Single swaps in a minibinder against a Cyanovirin-N domain-containing protein

The target was a Cyanovirin-N domain-containing protein from the fungal family Cordycipitaceae, or possibly one domain of it. The binding site lay mainly on its strands and adjoining loops, which faced helices 3 and 4 of an 87-residue minibinder. All structures and binding effects described here were computed, and none was measured.

Target sequence: MRWTTNTFAAALGFAALGSCVHYTDSCSDTNLSGTTLSGHCGDNKGGNPASSLNLAQKVGNNGGVLTWGGVNFQQSCSEIVYNSWNGVLSAKCGNGGGRDVRTVLNLNDYISNNFGKLTFDS

Starting binder sequence: NIENLTQEELDKEIKELLEILVKSEEEFFEKFEKLVEGLSVKMLMRIANSMVRQSKHVKFSAENREIFYEILADFMKMINEAEKALQ

A model of the two together, with the target as the first chain:
Amino acid sequence: MRWTTNTFAAALGFAALGSCVHYTDSCSDTNLSGTTLSGHCGDNKGGNPASSLNLAQKVGNNGGVLTWGGVNFQQSCSEIVYNSWNGVLSAKCGNGGGRDVRTVLNLNDYISNNFGKLTFDS
Amino acid sequence: NIENLTQEELDKEIKELLEILVKSEEEFFEKFEKLVEGLSVKMLMRIANSMVRQSKHVKFSAENREIFYEILADFMKMINEAEKALQ
């Protein structure tokens, strides 16, 4: 398997010559099924192992706002859209007052590829 | 023309566009539709990513932020469908 300049240039462009660890930079085919985020992530050894994690453990709904550090967002959110190419999670979530509101959380800010493993950032 | 912009130049244009949303929803949609007309899927993705980055730097009211999130969700959904059509 050969490296391509496109992959390397894309990483450099995003990082602006610094280290920028976003899982979407090195994971392909990420998909959200229920609350399980899964995909194949480069392990820096030429491999691309499968990995998954459960967003219900870290994503909640706080008054109609998808919030990192909460739990069980799926219990009060619907119309879920996940974009693998930028890591954005979007949902319509109950606001506690009988209204559902559209809200967005960028998972790329909170999830990393740790040598082939999707990992919650501490 | 917009396809030739660097990321920094694109981010500036997108921030200005989002600031229009704060003032006028109608003006935003008019300009946004013209902006995205005829662009490749890859360029639409660049725009969506810029919208996500620049939204942090725009002072939205709660109402405008909700409108922006609806726009972004619809836009990303359209891009995903267009990407699937290309296989």

In the starting model, binder residues M45, A48, N49, M76, I79 and N80 gathered around W85, a loop tryptophan of the target. Helix 4 also ran along the target strand from V101 to V104, while helix 3 reached target V88, N106 and D109. Each candidate carried one swap made on the running best, initially the starting binder.

The first swap, K56->I, replaced a helix 3 lysine that formed a salt bridge with target D109. Predicted affinity was essentially unchanged, and lysine stayed. The isoleucine made no lasting contact and the binder shifted, suggesting that the bridge helped position the helix but added little net stability.

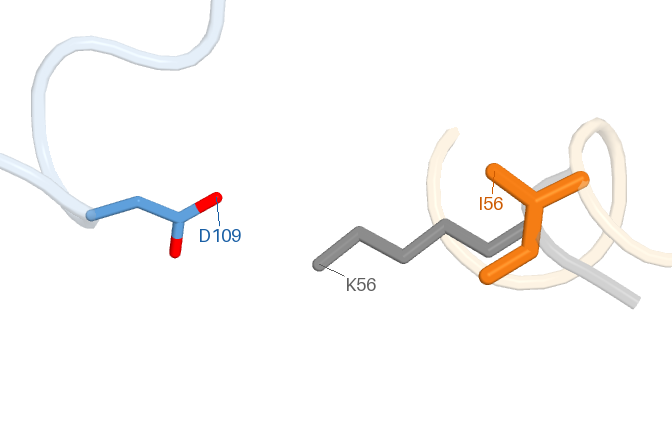
The K56->I swap near target D109, with the old side chain in gray, the new one in orange and the target residue in blue. In every panel, a dashed line is a polar contact in that particular model; the text goes by what most predictions agree on, which may be fewer bonds.

In Y69->Q, glutamine replaced a helix 4 tyrosine lying against target R102, T103 and V104. The modelled interface deteriorated severely. The binder could no longer be placed reliably, perhaps because a flexible polar amide was costly to bury against this strand.

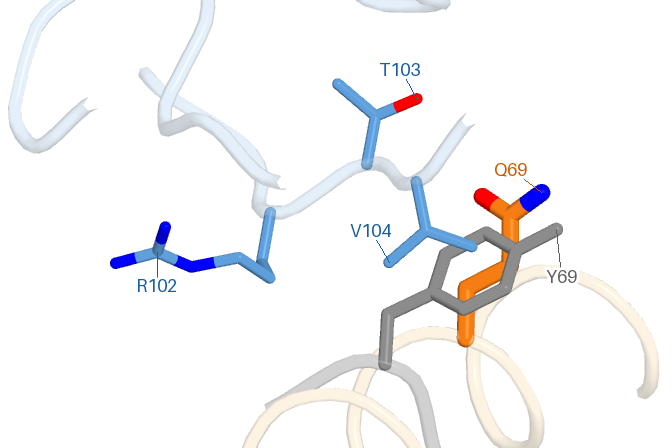
The Y69->Q swap with target R102, T103 and V104.

M45->W enlarged a helix 3 residue that rested on target W85. Predicted affinity decreased sharply, and no dependable binding arrangement emerged. A second rigid indole may have been too bulky to fit beside the target's own.

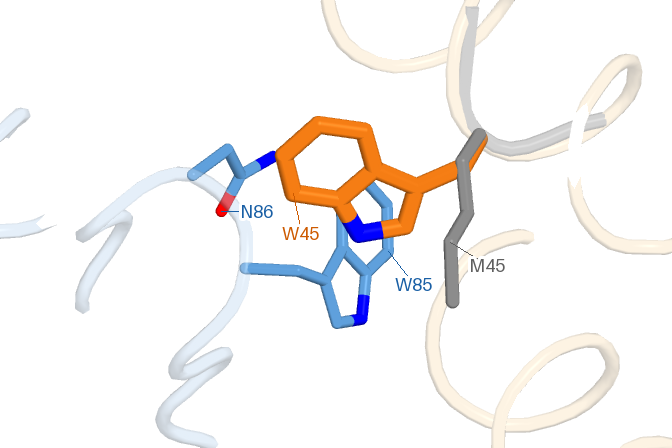
M45->W, overlaid on the earlier design's pose, with target W85 and N86.

The next candidate, L72->Y, altered the helix 4 leucine in contact with target V104. A large deterioration of the modelled interface followed, leaving the binder's placement uncertain. The aromatic ring probably needed more room than the leucine had occupied.

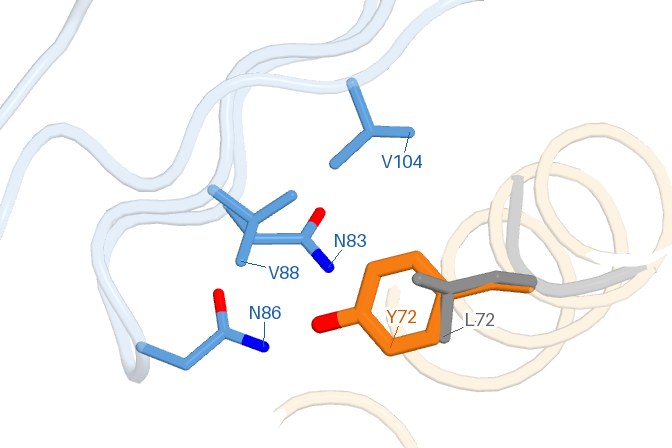
L72->Y, superimposed on the earlier design's pose, with target N83, N86, V88 and V104.

M76->W exchanged a helix 4 methionine nestled among target N83, W85 and V88. Predicted affinity decreased greatly. No trustworthy complex was obtained, possibly because the broad indole could not follow contours that suited a slender, flexible chain.

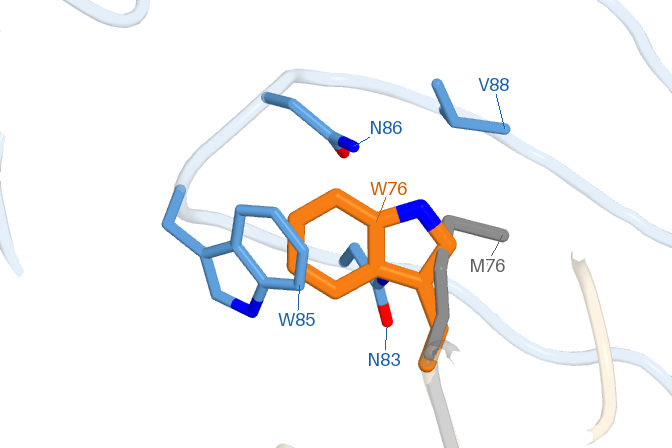
M76->W, laid onto the earlier design's pose, with target N83, W85, N86 and V88.

E66->D shortened a helix 4 glutamate that formed a salt bridge with target R99 and leaned on V101. The modelled interface was about as good as before, and the swap was not kept. Aspartate only grazed both residues, which suggested that neither contact contributed much.

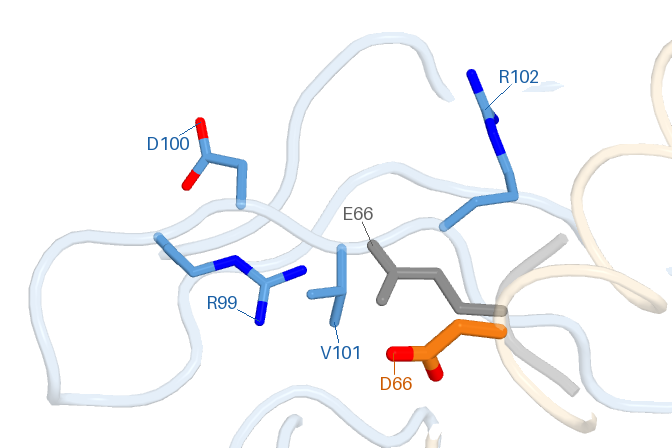
The E66->D swap with target R99, D100, V101 and R102.

M45->K put a positive charge in place of the methionine on target W85. Predicted affinity increased greatly, and this candidate became the running best. Lysine lay against the same tryptophan, so the contacts alone did not explain the gain. Unlike tryptophan, it kept a slim shape, and its amine may have added a cation–π attraction to the ring.

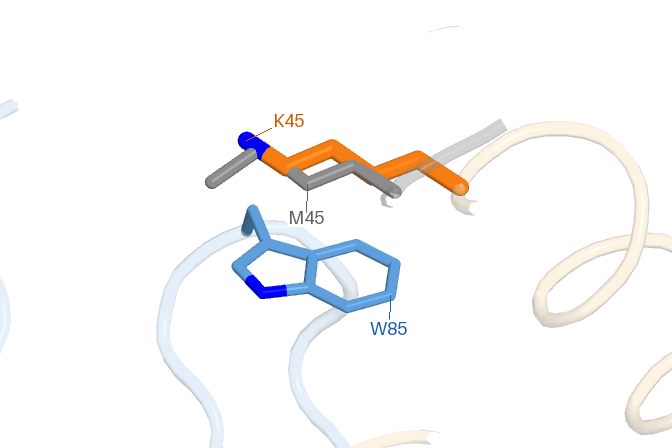
The M45->K swap beside target W85.

With K45 in place, Y69->R replaced the tyrosine covering target R102, T103 and V104. The modelled interface deteriorated markedly. Arginine touched target V65 and T103, the binder moved, and binder E66 lost its contact with target V101. A long cationic chain was probably hard to accommodate so near target R102.

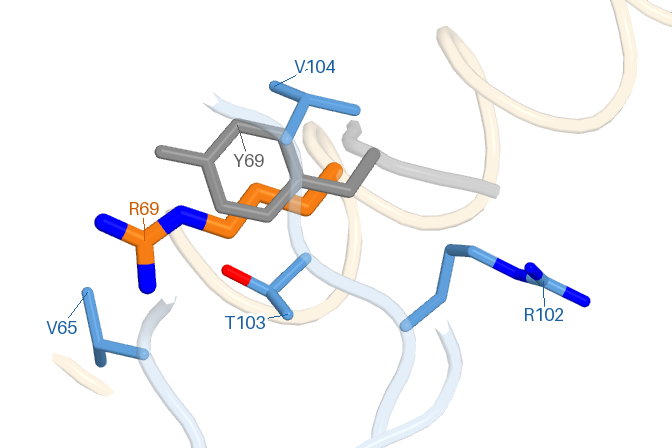
The Y69->R swap with target V65, R102, T103 and V104.

L72->F introduced phenylalanine where leucine met target V104. The decrease in predicted affinity was large. The ring only brushed target N86 and V88, while binder V52 parted from target V88 and N106, and binder M76 from target W85. A new salt bridge from binder E70 to target R102 and contacts from binder M76 and K77 to target V81 did not compensate. Since tyrosine had also fared badly, ring bulk was a likelier cause than the hydroxyl.

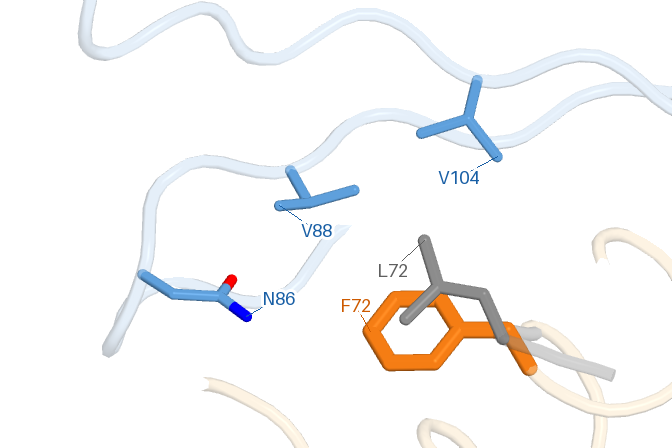
The L72->F swap with target N86, V88 and V104.

A73->V added branching to a helix 4 alanine that sat against target R102. The modelled interface improved, and V73 joined K45 in the running best. Valine made only glancing contact with target S90, R102 and V104, and binder L72 lost touch with V104. These contacts did not account for the gain, although a little extra nonpolar surface may have helped.

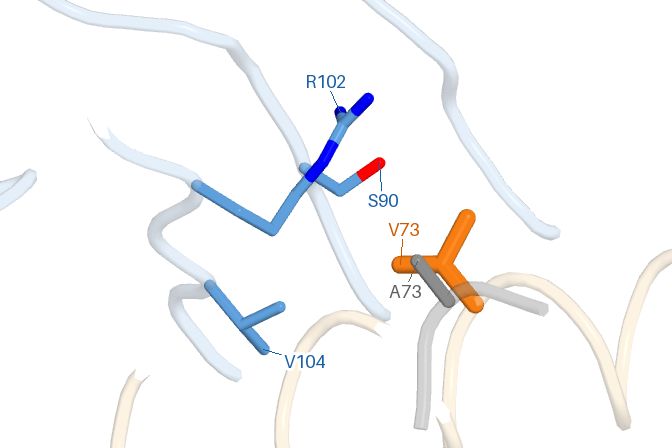
The A73->V swap with target S90, R102 and V104.

Y69->A removed the aromatic ring that lay over target R102, T103 and V104. Predicted affinity increased, and the swap was carried forward. Alanine reached the same residues, binder L72 regained target V104, and binder V73 settled against target R102. A methyl group plausibly let the helix sit closer without burying a polar group, as glutamine or arginine might have done. Alanine was tried only alongside K45 and V73, so its benefit may have depended on them.

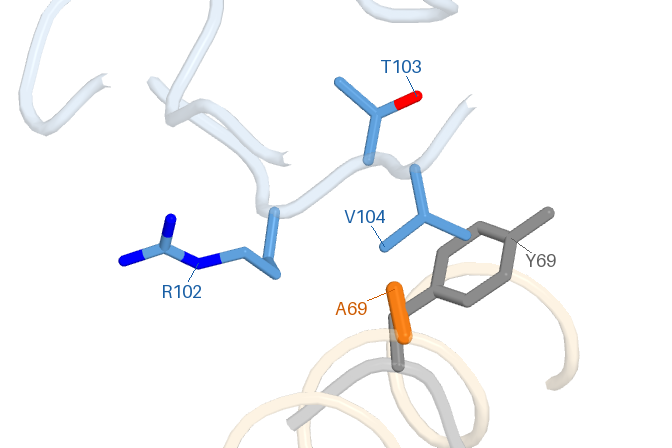
The Y69->A swap with target R102, T103 and V104.

In M76->K, lysine replaced the methionine among target N83, W85 and V88. The modelled interface deteriorated drastically, with no reliable placement of the binder. Although it also neighboured W85, this position was probably more enclosed than binder position 45, making a charge expensive to remove from water.

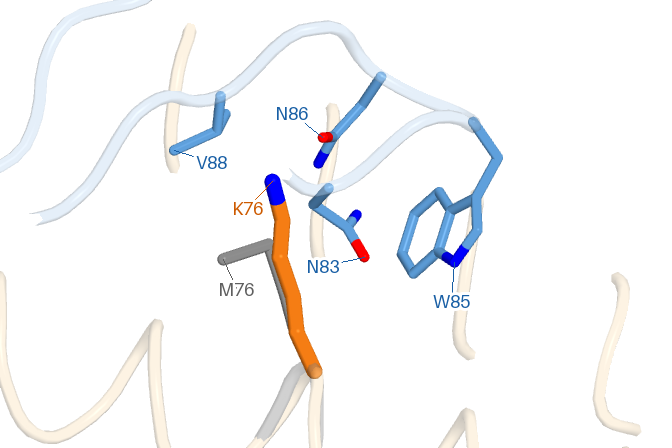
M76->K, overlaid on the earlier design's pose, with target N83, W85, N86 and V88.

N49->D changed a helix 3 asparagine that touched target W85 and hydrogen-bonded to N86. Predicted affinity held roughly level, so asparagine remained. Aspartate kept only faint contact with either residue, implying that the hydrogen bond was dispensable.

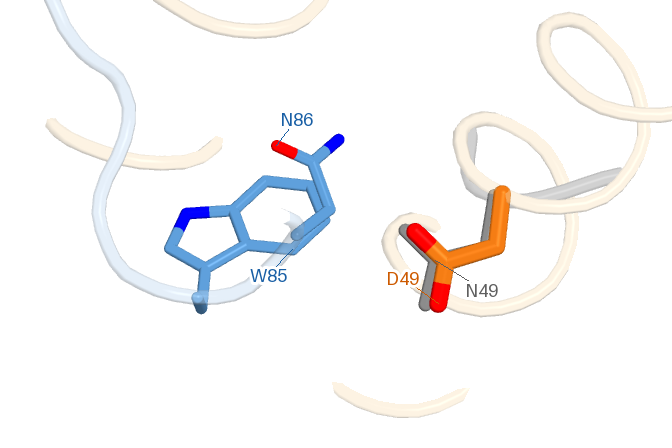
The N49->D swap with target W85 and N86.

E66->F placed an aromatic ring where glutamate paired with target R99 and touched V101. The modelled interface neither improved nor deteriorated appreciably, and the running best stood. Phenylalanine retained the V101 contact without the salt bridge, again suggesting that the charge pair mattered little.

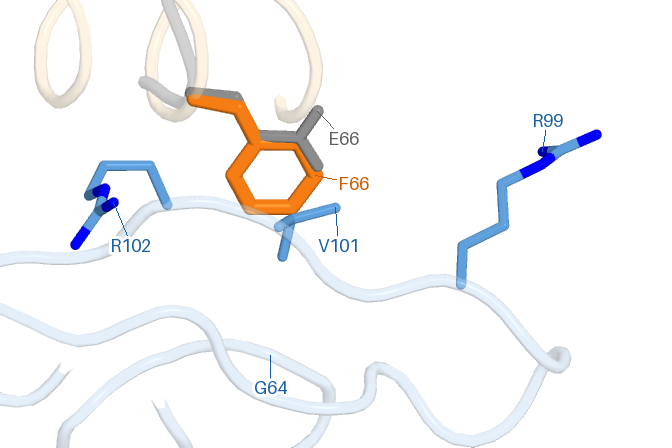
The E66->F swap with target G64, R99, V101 and R102.

Another candidate, E66->V, put a short branched side chain in place of the same glutamate beside target R99 and V101. There was little change in predicted affinity, and glutamate was retained. Valine still met V101 although the binder shifted, consistent with a position tolerant of different shapes.

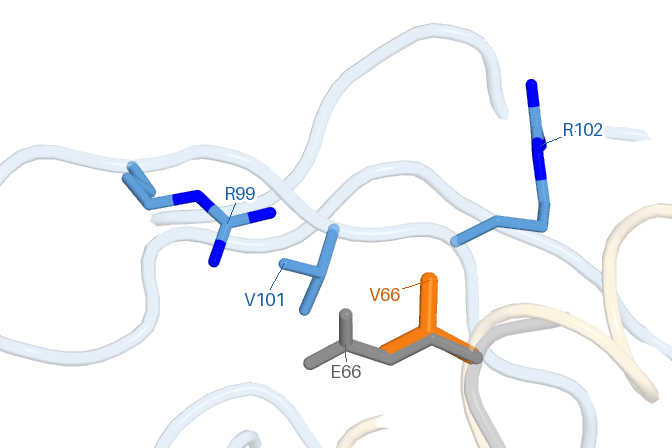
The E66->V swap with target R99, V101 and R102.

M76->Y substituted tyrosine for the methionine touching target N83, W85 and V88. Predicted affinity decreased. Tyrosine preserved those contacts and added a hydrogen bond to target N86, so the contacts gave no clear reason for the loss. As with tryptophan, a rigid ring may have fitted less comfortably than methionine.

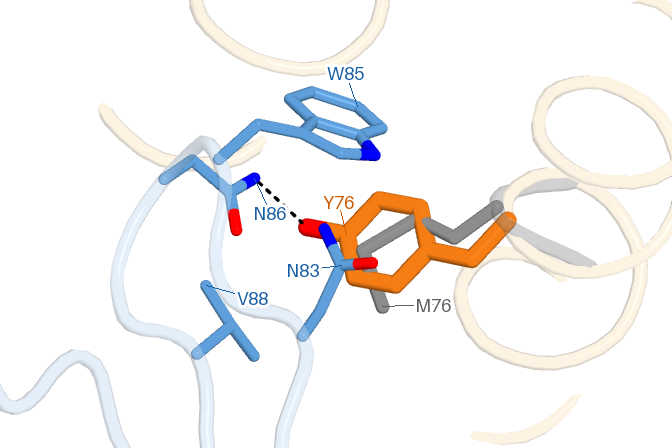
The M76->Y swap with target N83, W85, N86 and V88.

V52->H altered the helix 3 valine resting on target V88 and N106. The modelled interface deteriorated. Histidine kept both partners and also reached target V104, which binder L72 no longer touched. The larger, more polar ring may have displaced a better hydrophobic contact.

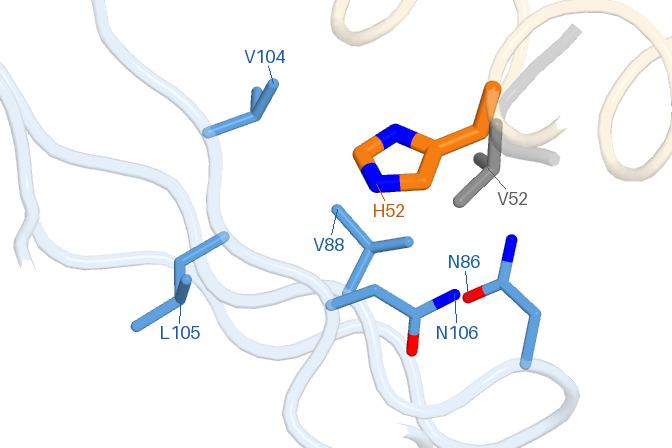
The V52->H swap with target N86, V88, V104, L105 and N106.

I2->E changed a loop residue near the binder's N-terminus that had no persistent contact with the target. Predicted affinity stayed much the same, and the swap was not adopted. Glutamate likewise found no partner, presumably because the position lay outside the interface.

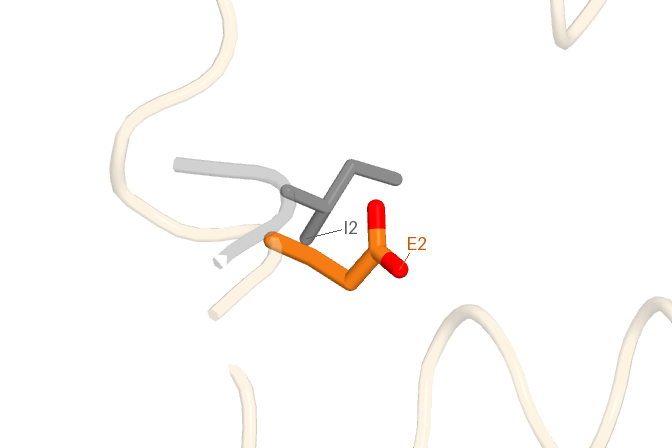
The I2->E swap, with no target residue near enough to be drawn.

E66->A trimmed the glutamate that bridged to target R99 and lay on V101. The modelled interface remained comparable, leaving the running best as it was. Alanine only skimmed target V101 and R102. Together with aspartate, phenylalanine and valine, it suggested that little depended on this side chain.

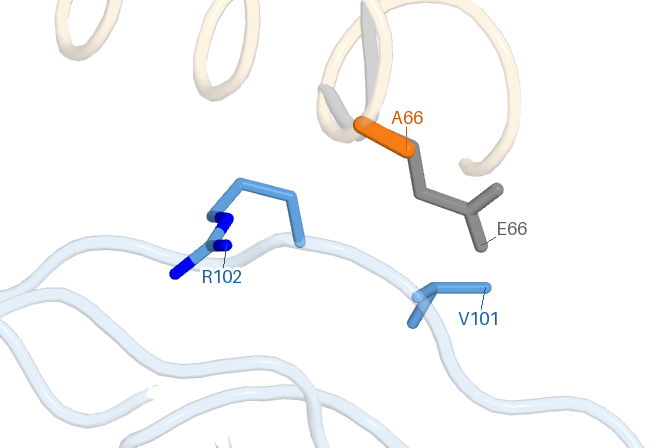
E66->A, with the old binder laid onto the new pose, beside target V101 and R102.

The best design overall was M45->K/Y69->A/A73->V. Its interface was modelled with confidence, and its predicted affinity was far above that of the starting binder.

Final binder sequence: NIENLTQEELDKEIKELLEILVKSEEEFFEKFEKLVEGLSVKMLKRIANSMVRQSKHVKFSAENREIFAEILVDFMKMINEAEKALQ

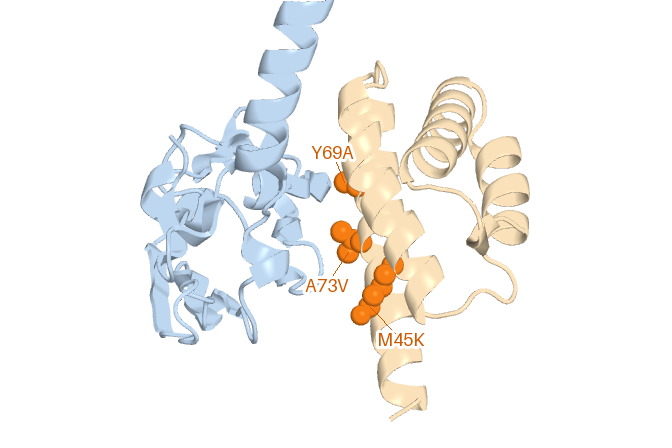
The whole final complex, with the target in pale blue, the binder in pale orange and the side chains that differ from the start as orange spheres.

The predictions favored a binder that surrounded target W85 and laid a helix closely along target R102 to V104. At the tryptophan, they preferred lysine at binder position 45 and a flexible, uncharged methionine at 76. Binder A48, I79 and the hydrogen-bonding N80 also met this loop but were never varied. Along the strand, they preferred compact nonpolar side chains: alanine at binder position 69, leucine at 72 and valine at 73, with valine at 52 covering nearby target V88 and N106.

The polar contacts from binder positions 49, 56 and 66 could each be weakened or lost at little predicted cost. The choices to avoid were aromatic bulk at binder positions 45, 72 and 76, histidine at 52, lysine at 76, and glutamine or arginine at 69. In these models, the target appeared to reward a close fit of modest side chains more than added size.